# Reshaping an antibody interface on ThiS

The surface covered by this antibody Fv is made up of several β-strands, nearby loops and a small piece of helix. It belongs to ThiS, a bacterial thiamine biosynthesis protein. All structures and effects on binding described here are predicted by computation, and none has been measured.

Target sequence: MIIYLNGEEHQIEAGTSLTTLVSGLVADPRGVAIERNRIIVMKSQWDQTILADGDQLEFVQFVGGG

Starting antibody: VH: QVQLQQPGAELVKPGASVKLSCKASGYDFIYDSMHWVKQRPGRGLEWIGRISPFFNLVAYNEKFKSKATLTVDKPSSTAYMALSSLTSADSAVYYCARQARRHRGALDYWGQGTTLTVSS VL: QAVVTQESALTTSPGETVTLTCRSSTGAVTEGQLANWVQEKPDHLFTGLIGGTNERMPGVPARFSGSLIGDKAALTITGGQTEDEAIYFCALSQNKQRVFGGGTKLTVL

Residues are numbered sequentially along each chain, without an antibody numbering scheme. Each variant is made from, and compared with, the best design so far, called the parent.

## CDR-H3 and CDR-H1 along the target's strands

The first substitution is heavy-chain Arg104Pro, in CDR-H3, where the arginine rests against target Gln56. It is computed to be favorable, and the variant becomes the parent. Proline lies against target Tyr4 and Gly7, while heavy-chain Arg101 gains a backbone-to-backbone hydrogen bond with Gly7 and contact with target Glu58. Because its ring restricts the backbone, proline may hold the loop in a shape that fits this surface.

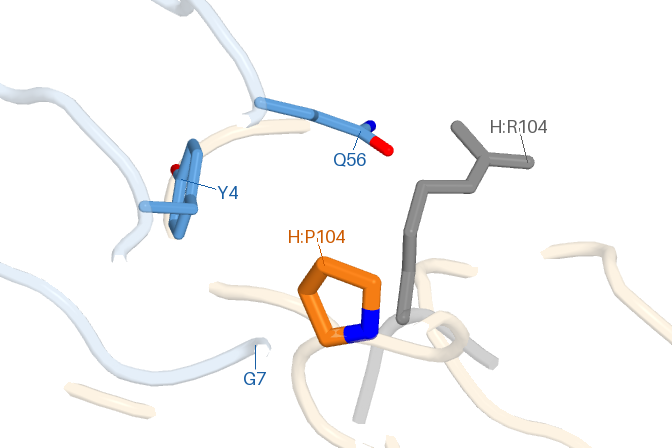
Heavy-chain Arg104Pro, with the old side chain in gray, the new one in orange, and target Tyr4, Gly7 and Gln56 in blue. In every panel, a dashed line is a polar contact in that particular model; the text goes by what most predictions agree on, which may be fewer bonds.

In CDR-H1, heavy-chain Tyr31Thr replaces a tyrosine that leans on target Phe59 and Val60 and hydrogen-bonds to the backbone of Gln61. The computed effect is unfavorable. Threonine makes only a hydrogen bond from its backbone to target Asn6, and heavy-chain Arg101 loses its bond to target Gly7. The short side chain probably cannot reach the strand that tyrosine covers.

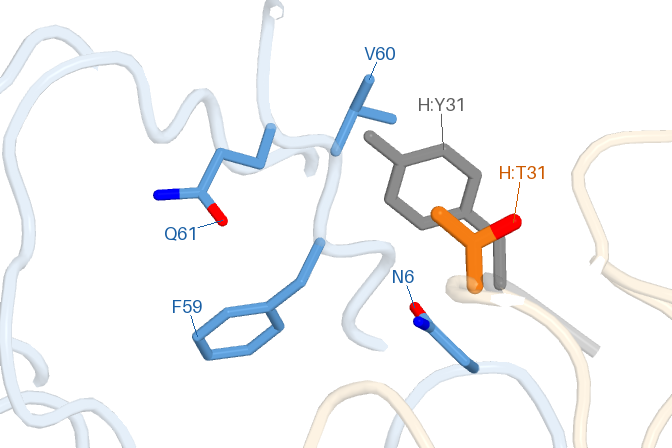
Heavy-chain Tyr31Thr with target Asn6, Phe59, Val60 and Gln61.

## CDR-L3 and CDR-H2 at the periphery

Light-chain Ser93Leu alters a CDR-L3 residue that has no lasting contact with ThiS. This variant is computed to be unfavorable. Leucine reaches target Glu9, but heavy-chain Arg101 loses its bond to target Gly7 and its packing against Glu58. The added bulk may shift neighboring loops, costing more than the new contact returns.

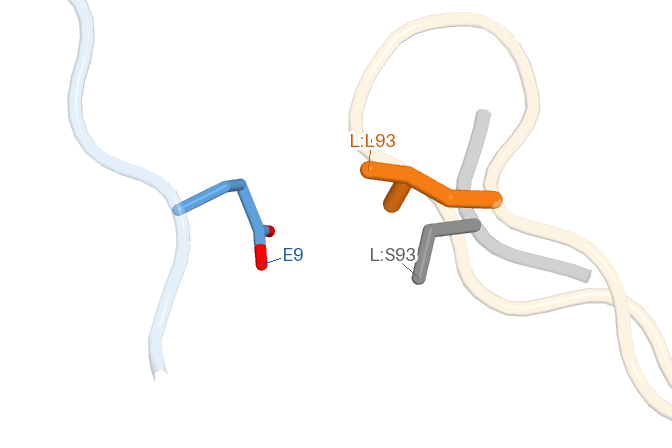
Light-chain Ser93Leu beside target Glu9.

Heavy-chain Val58Ile enlarges a CDR-H2 side chain that also makes no consistent contact with the target. Predicted binding is essentially unchanged, and the parent keeps valine. Isoleucine does not engage ThiS either, which plausibly explains the tolerance, although some contacts shift elsewhere.

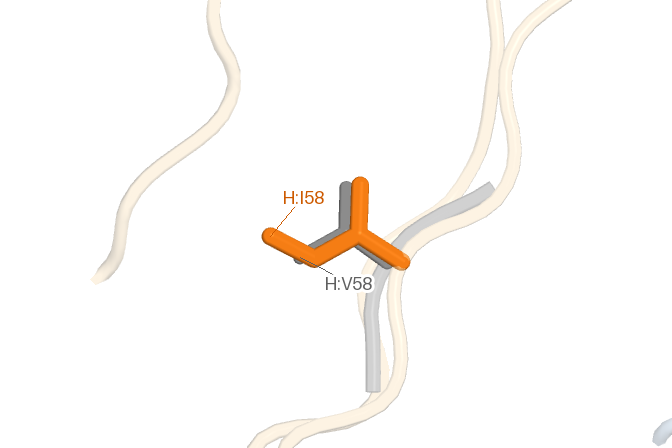
Heavy-chain Val58Ile, with no target residue near enough to be drawn.

## Around target Tyr4

Heavy-chain Pro104Thr exchanges the proline lying on target Tyr4 and Gly7 for a small polar residue. The substitution is computed to be strongly unfavorable. Threonine finds no stable contact, and although heavy-chain His103 now meets target Tyr4 and Gln56, the hydrogen bonds from heavy-chain His35 to target Glu8 and from heavy-chain Arg101 to target Gly7 disappear. This suggests that proline's advantage comes from its own packing and rigidity, beyond the removal of arginine.

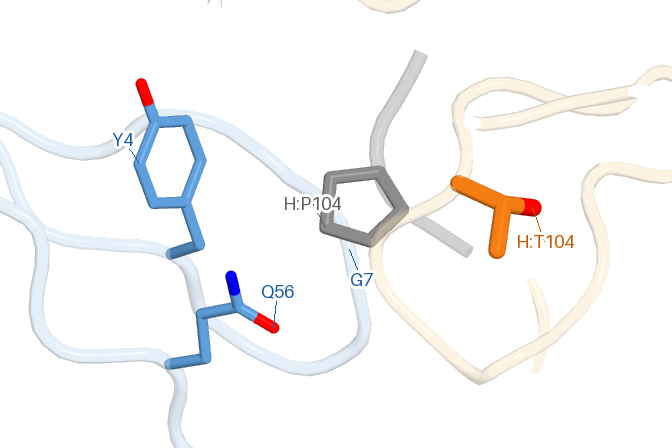
Heavy-chain Pro104Thr with target Tyr4, Gly7 and Gln56.

Target Tyr4 also touches a CDR-L1 leucine, which light-chain Leu34Tyr turns into an aromatic residue. The computed result is strongly unfavorable. The new tyrosine both contacts Tyr4 and hydrogen-bonds to it, yet heavy-chain Arg101 loses its bond to target Gly7, and heavy-chain Arg102 its salt bridge to target Glu58. Making room for the larger side chain appears to disturb CDR-H3.

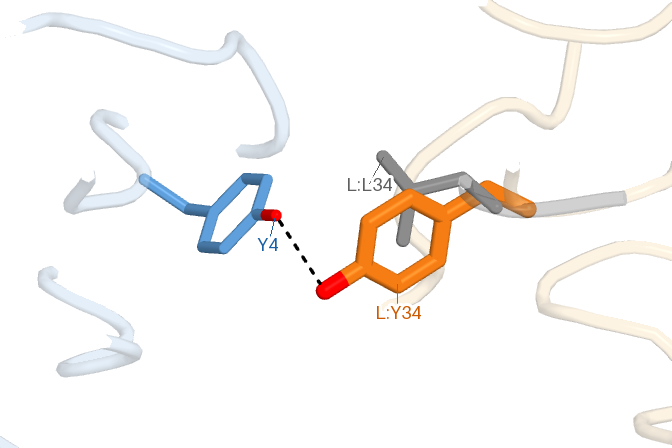
Light-chain Leu34Tyr beside target Tyr4.

Light-chain Leu34Phe replaces the same leucine against target Tyr4 with a ring that lacks the hydroxyl. It is computed to be unfavorable, though less so than tyrosine. Phenylalanine keeps the Tyr4 contact, but the same CDR-H3 hydrogen bond and salt bridge are lost. Ring bulk is the likely shared problem, with tyrosine's hydroxyl perhaps adding to it.

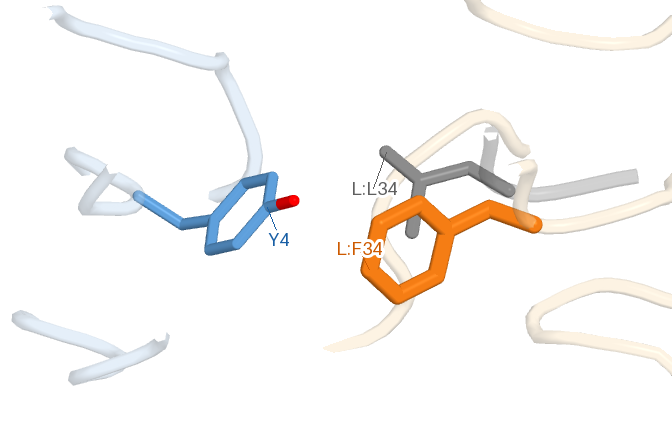
Light-chain Leu34Phe beside target Tyr4.

## The target's glutamates

Heavy-chain His35Asn changes a CDR-H1 histidine that hydrogen-bonds to target Glu8. The prediction is unfavorable. Asparagine only grazes the glutamate, and the other contacts stay as they are. An amide can donate hydrogen bonds too, but this one is probably too short to reach the carboxylate well.

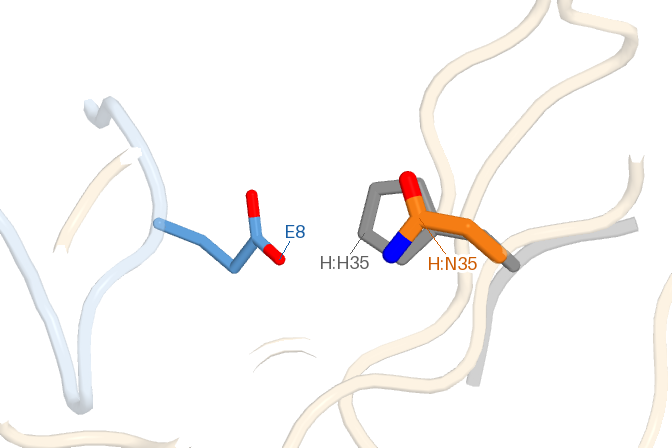
Heavy-chain His35Asn with target Glu8.

In CDR-H3, heavy-chain Arg102Tyr replaces an arginine that forms salt bridges with target Glu35 and Glu58. The arginine also lies against the like-charged target Arg38 and hydrogen-bonds to it through its own backbone. The change is computed to be about neutral, so arginine stays. Tyrosine hydrogen-bonds to Glu35, rests on Arg38 and Glu58, and bonds to Glu58 through its backbone. These contacts, with relief from charge repulsion, may offset the lost salt bridges.

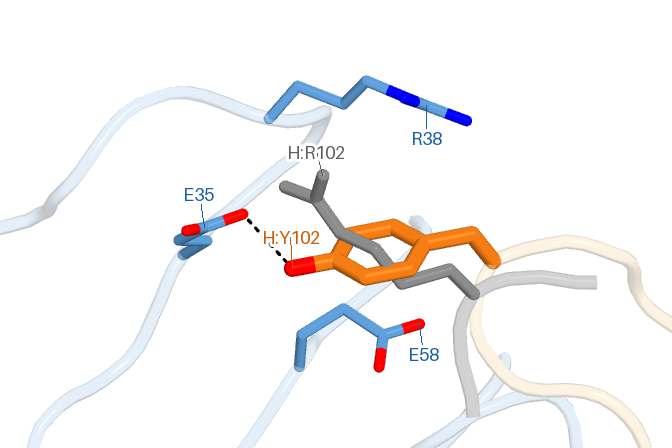
Heavy-chain Arg102Tyr among target Glu35, Arg38 and Glu58.

## Nonpolar contacts of CDR-H2 and CDR-L1

Heavy-chain Phe55Ser puts a small polar residue where a CDR-H2 ring nestles among target Leu5, Asn6, Leu25 and Phe59. This is computed to be strongly unfavorable. The variant cannot be placed on ThiS reliably, so its contacts are unknown. A reasonable inference is that covering this largely hydrophobic patch helps anchor the antibody.

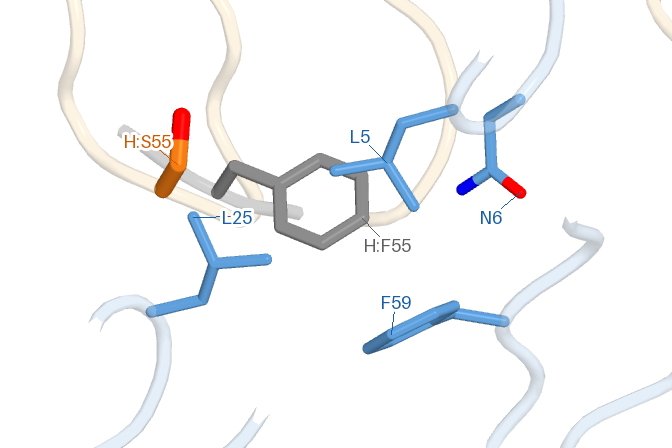
Heavy-chain Phe55Ser with target Leu5, Asn6, Leu25 and Phe59.

Light-chain Leu34Ala trims the side chain touching target Tyr4 to a methyl group. The effect is computed to be unfavorable. Alanine has no persistent contact with the target, and heavy-chain Arg101 again loses its bond to target Gly7. Since larger and smaller residues both fare worse, leucine seems well sized for this space.

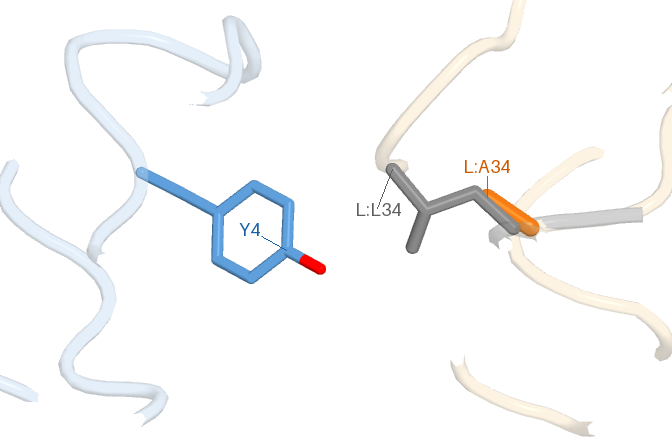
Light-chain Leu34Ala with target Tyr4.

## CDR-H3 and its charged neighbors

Heavy-chain Arg102Asp reverses the charge of the residue that pairs with target Glu35 and Glu58 beside Arg38. The reversal is computed to be unfavorable. Aspartate retains the backbone hydrogen bond to Arg38, but the salt bridges and packing are gone. Its negative charge now sits near Glu58, where it is probably repelled.

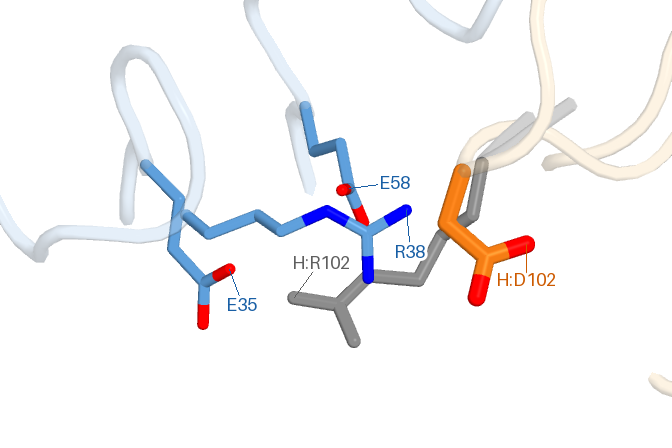
Heavy-chain Arg102Asp with target Glu35, Arg38 and Glu58.

With heavy-chain Arg102Gly, the side chain lying among target Glu35, Arg38 and Glu58 is removed. The computed outcome is strongly unfavorable, and no dependable model of the complex emerges. Across the residues tried here, the pattern suggests that a large side chain with a polar tip matters more than positive charge. Glycine may also loosen the loop.

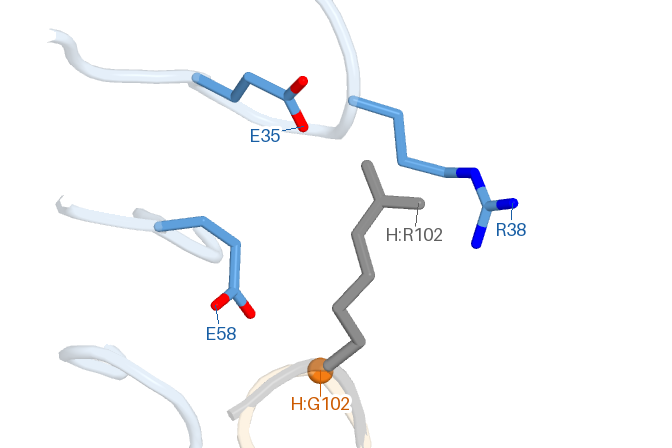
Heavy-chain Arg102Gly with target Glu35, Arg38 and Glu58.

Heavy-chain Gly105Lys adds a positive side chain where glycine just brushes target Gly7. It is computed to be unfavorable. Lysine forms salt bridges with target Glu8 and Glu9, but heavy-chain Pro104 comes off Gly7, and heavy-chain Arg102 no longer packs against target Arg38. The new ion pairs may not repay the disturbed packing and the cost of stripping water from charged groups.

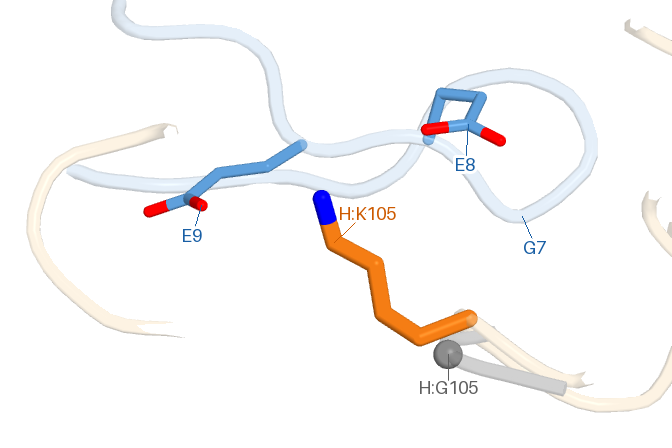
Heavy-chain Gly105Lys with target Gly7, Glu8 and Glu9.

## Target Phe59 and the Gly7 loop

In CDR-H2, heavy-chain Phe54Trp enlarges a ring that sits against target Phe59 and Gln61. The variant is computed to be unfavorable. Tryptophan keeps those contacts and extends to target Val26, Val32 and Val60. However, heavy-chain Tyr31 leaves Phe59 and heavy-chain Arg101 loses its bond to target Gly7, so the broader ring seems to gain its contacts at the expense of other loops.

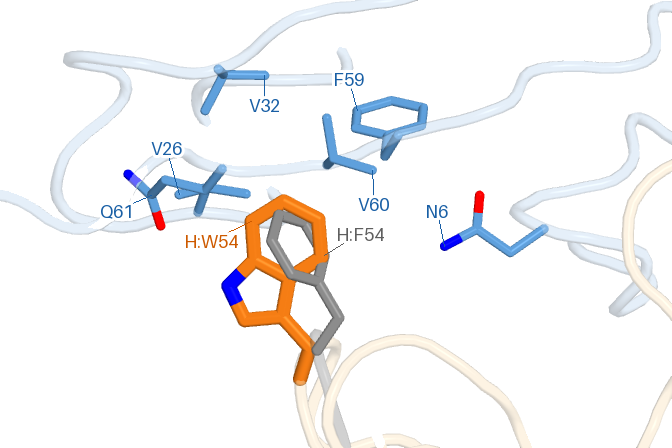
Heavy-chain Phe54Trp with target Asn6, Val26, Val32, Phe59, Val60 and Gln61.

Near the base of CDR-H3, heavy-chain Gln99Val replaces a glutamine that hydrogen-bonds to the backbone of target Gly7. The substitution is computed to be strongly favorable and is carried forward. Valine settles against Gly7, and heavy-chain Gly105 gains a backbone-to-backbone hydrogen bond with that same residue. A compact nonpolar side chain probably lets the loops fit together more closely, trading a bond from a flexible side chain for one between main chains.

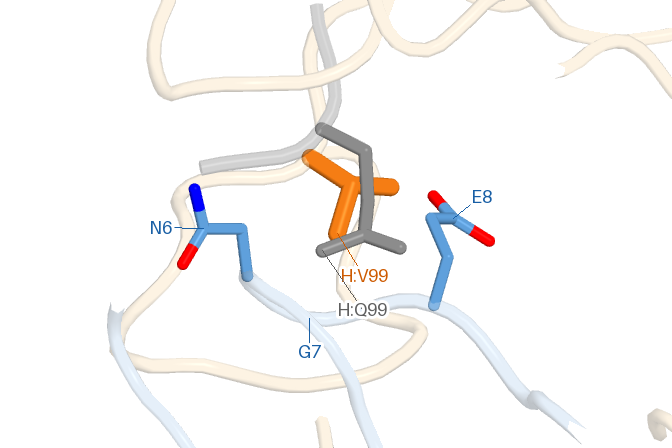
Heavy-chain Gln99Val with target Asn6, Gly7 and Glu8.

## The whole interface

The best design carries heavy-chain Gln99Val + Arg104Pro and an unchanged light chain. Relative to the start it is computed to be strongly favorable, and its interface is predicted with confidence.

Final antibody: VH: QVQLQQPGAELVKPGASVKLSCKASGYDFIYDSMHWVKQRPGRGLEWIGRISPFFNLVAYNEKFKSKATLTVDKPSSTAYMALSSLTSADSAVYYCARVARRHPGALDYWGQGTTLTVSS VL: QAVVTQESALTTSPGETVTLTCRSSTGAVTEGQLANWVQEKPDHLFTGLIGGTNERMPGVPARFSGSLIGDKAALTITGGQTEDEAIYFCALSQNKQRVFGGGTKLTVL

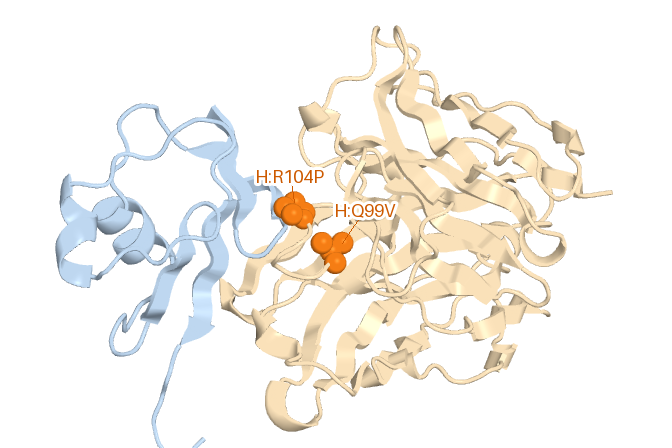
The final complex, with ThiS in pale blue, the antibody in pale orange, and the side chains of heavy-chain Gln99Val + Arg104Pro as orange spheres.

Against ThiS, the predictions favor a CDR-H3 that fits closely around target Gly7. In the heavy chain, that means compact valine at 99, proline at 104 and glycine at 105, with the backbones of Arg101 and Gly105 bonding to the target. Heavy-chain position 102 calls for a large side chain able to bond with target Glu35, and arginine and tyrosine serve about equally.

Around this center, they favor keeping heavy-chain Tyr31, Phe54 and Phe55 as aromatic cover for the patch around target Phe59. Target Glu8 is met by polar heavy-chain Ser33, His35 and Arg50, though only the histidine is varied here. Against target Tyr4, the preference is for a medium aliphatic residue, light-chain Leu34.

The predictions argue against shrinking heavy-chain residues 31, 35, 55 and 102 or light-chain residue 34, and against an acid near target Glu58. They also discourage extra bulk at light-chain 34 and 93 or heavy-chain 54 and 105, where any new contacts come with losses in the way CDR-H3 meets target Gly7.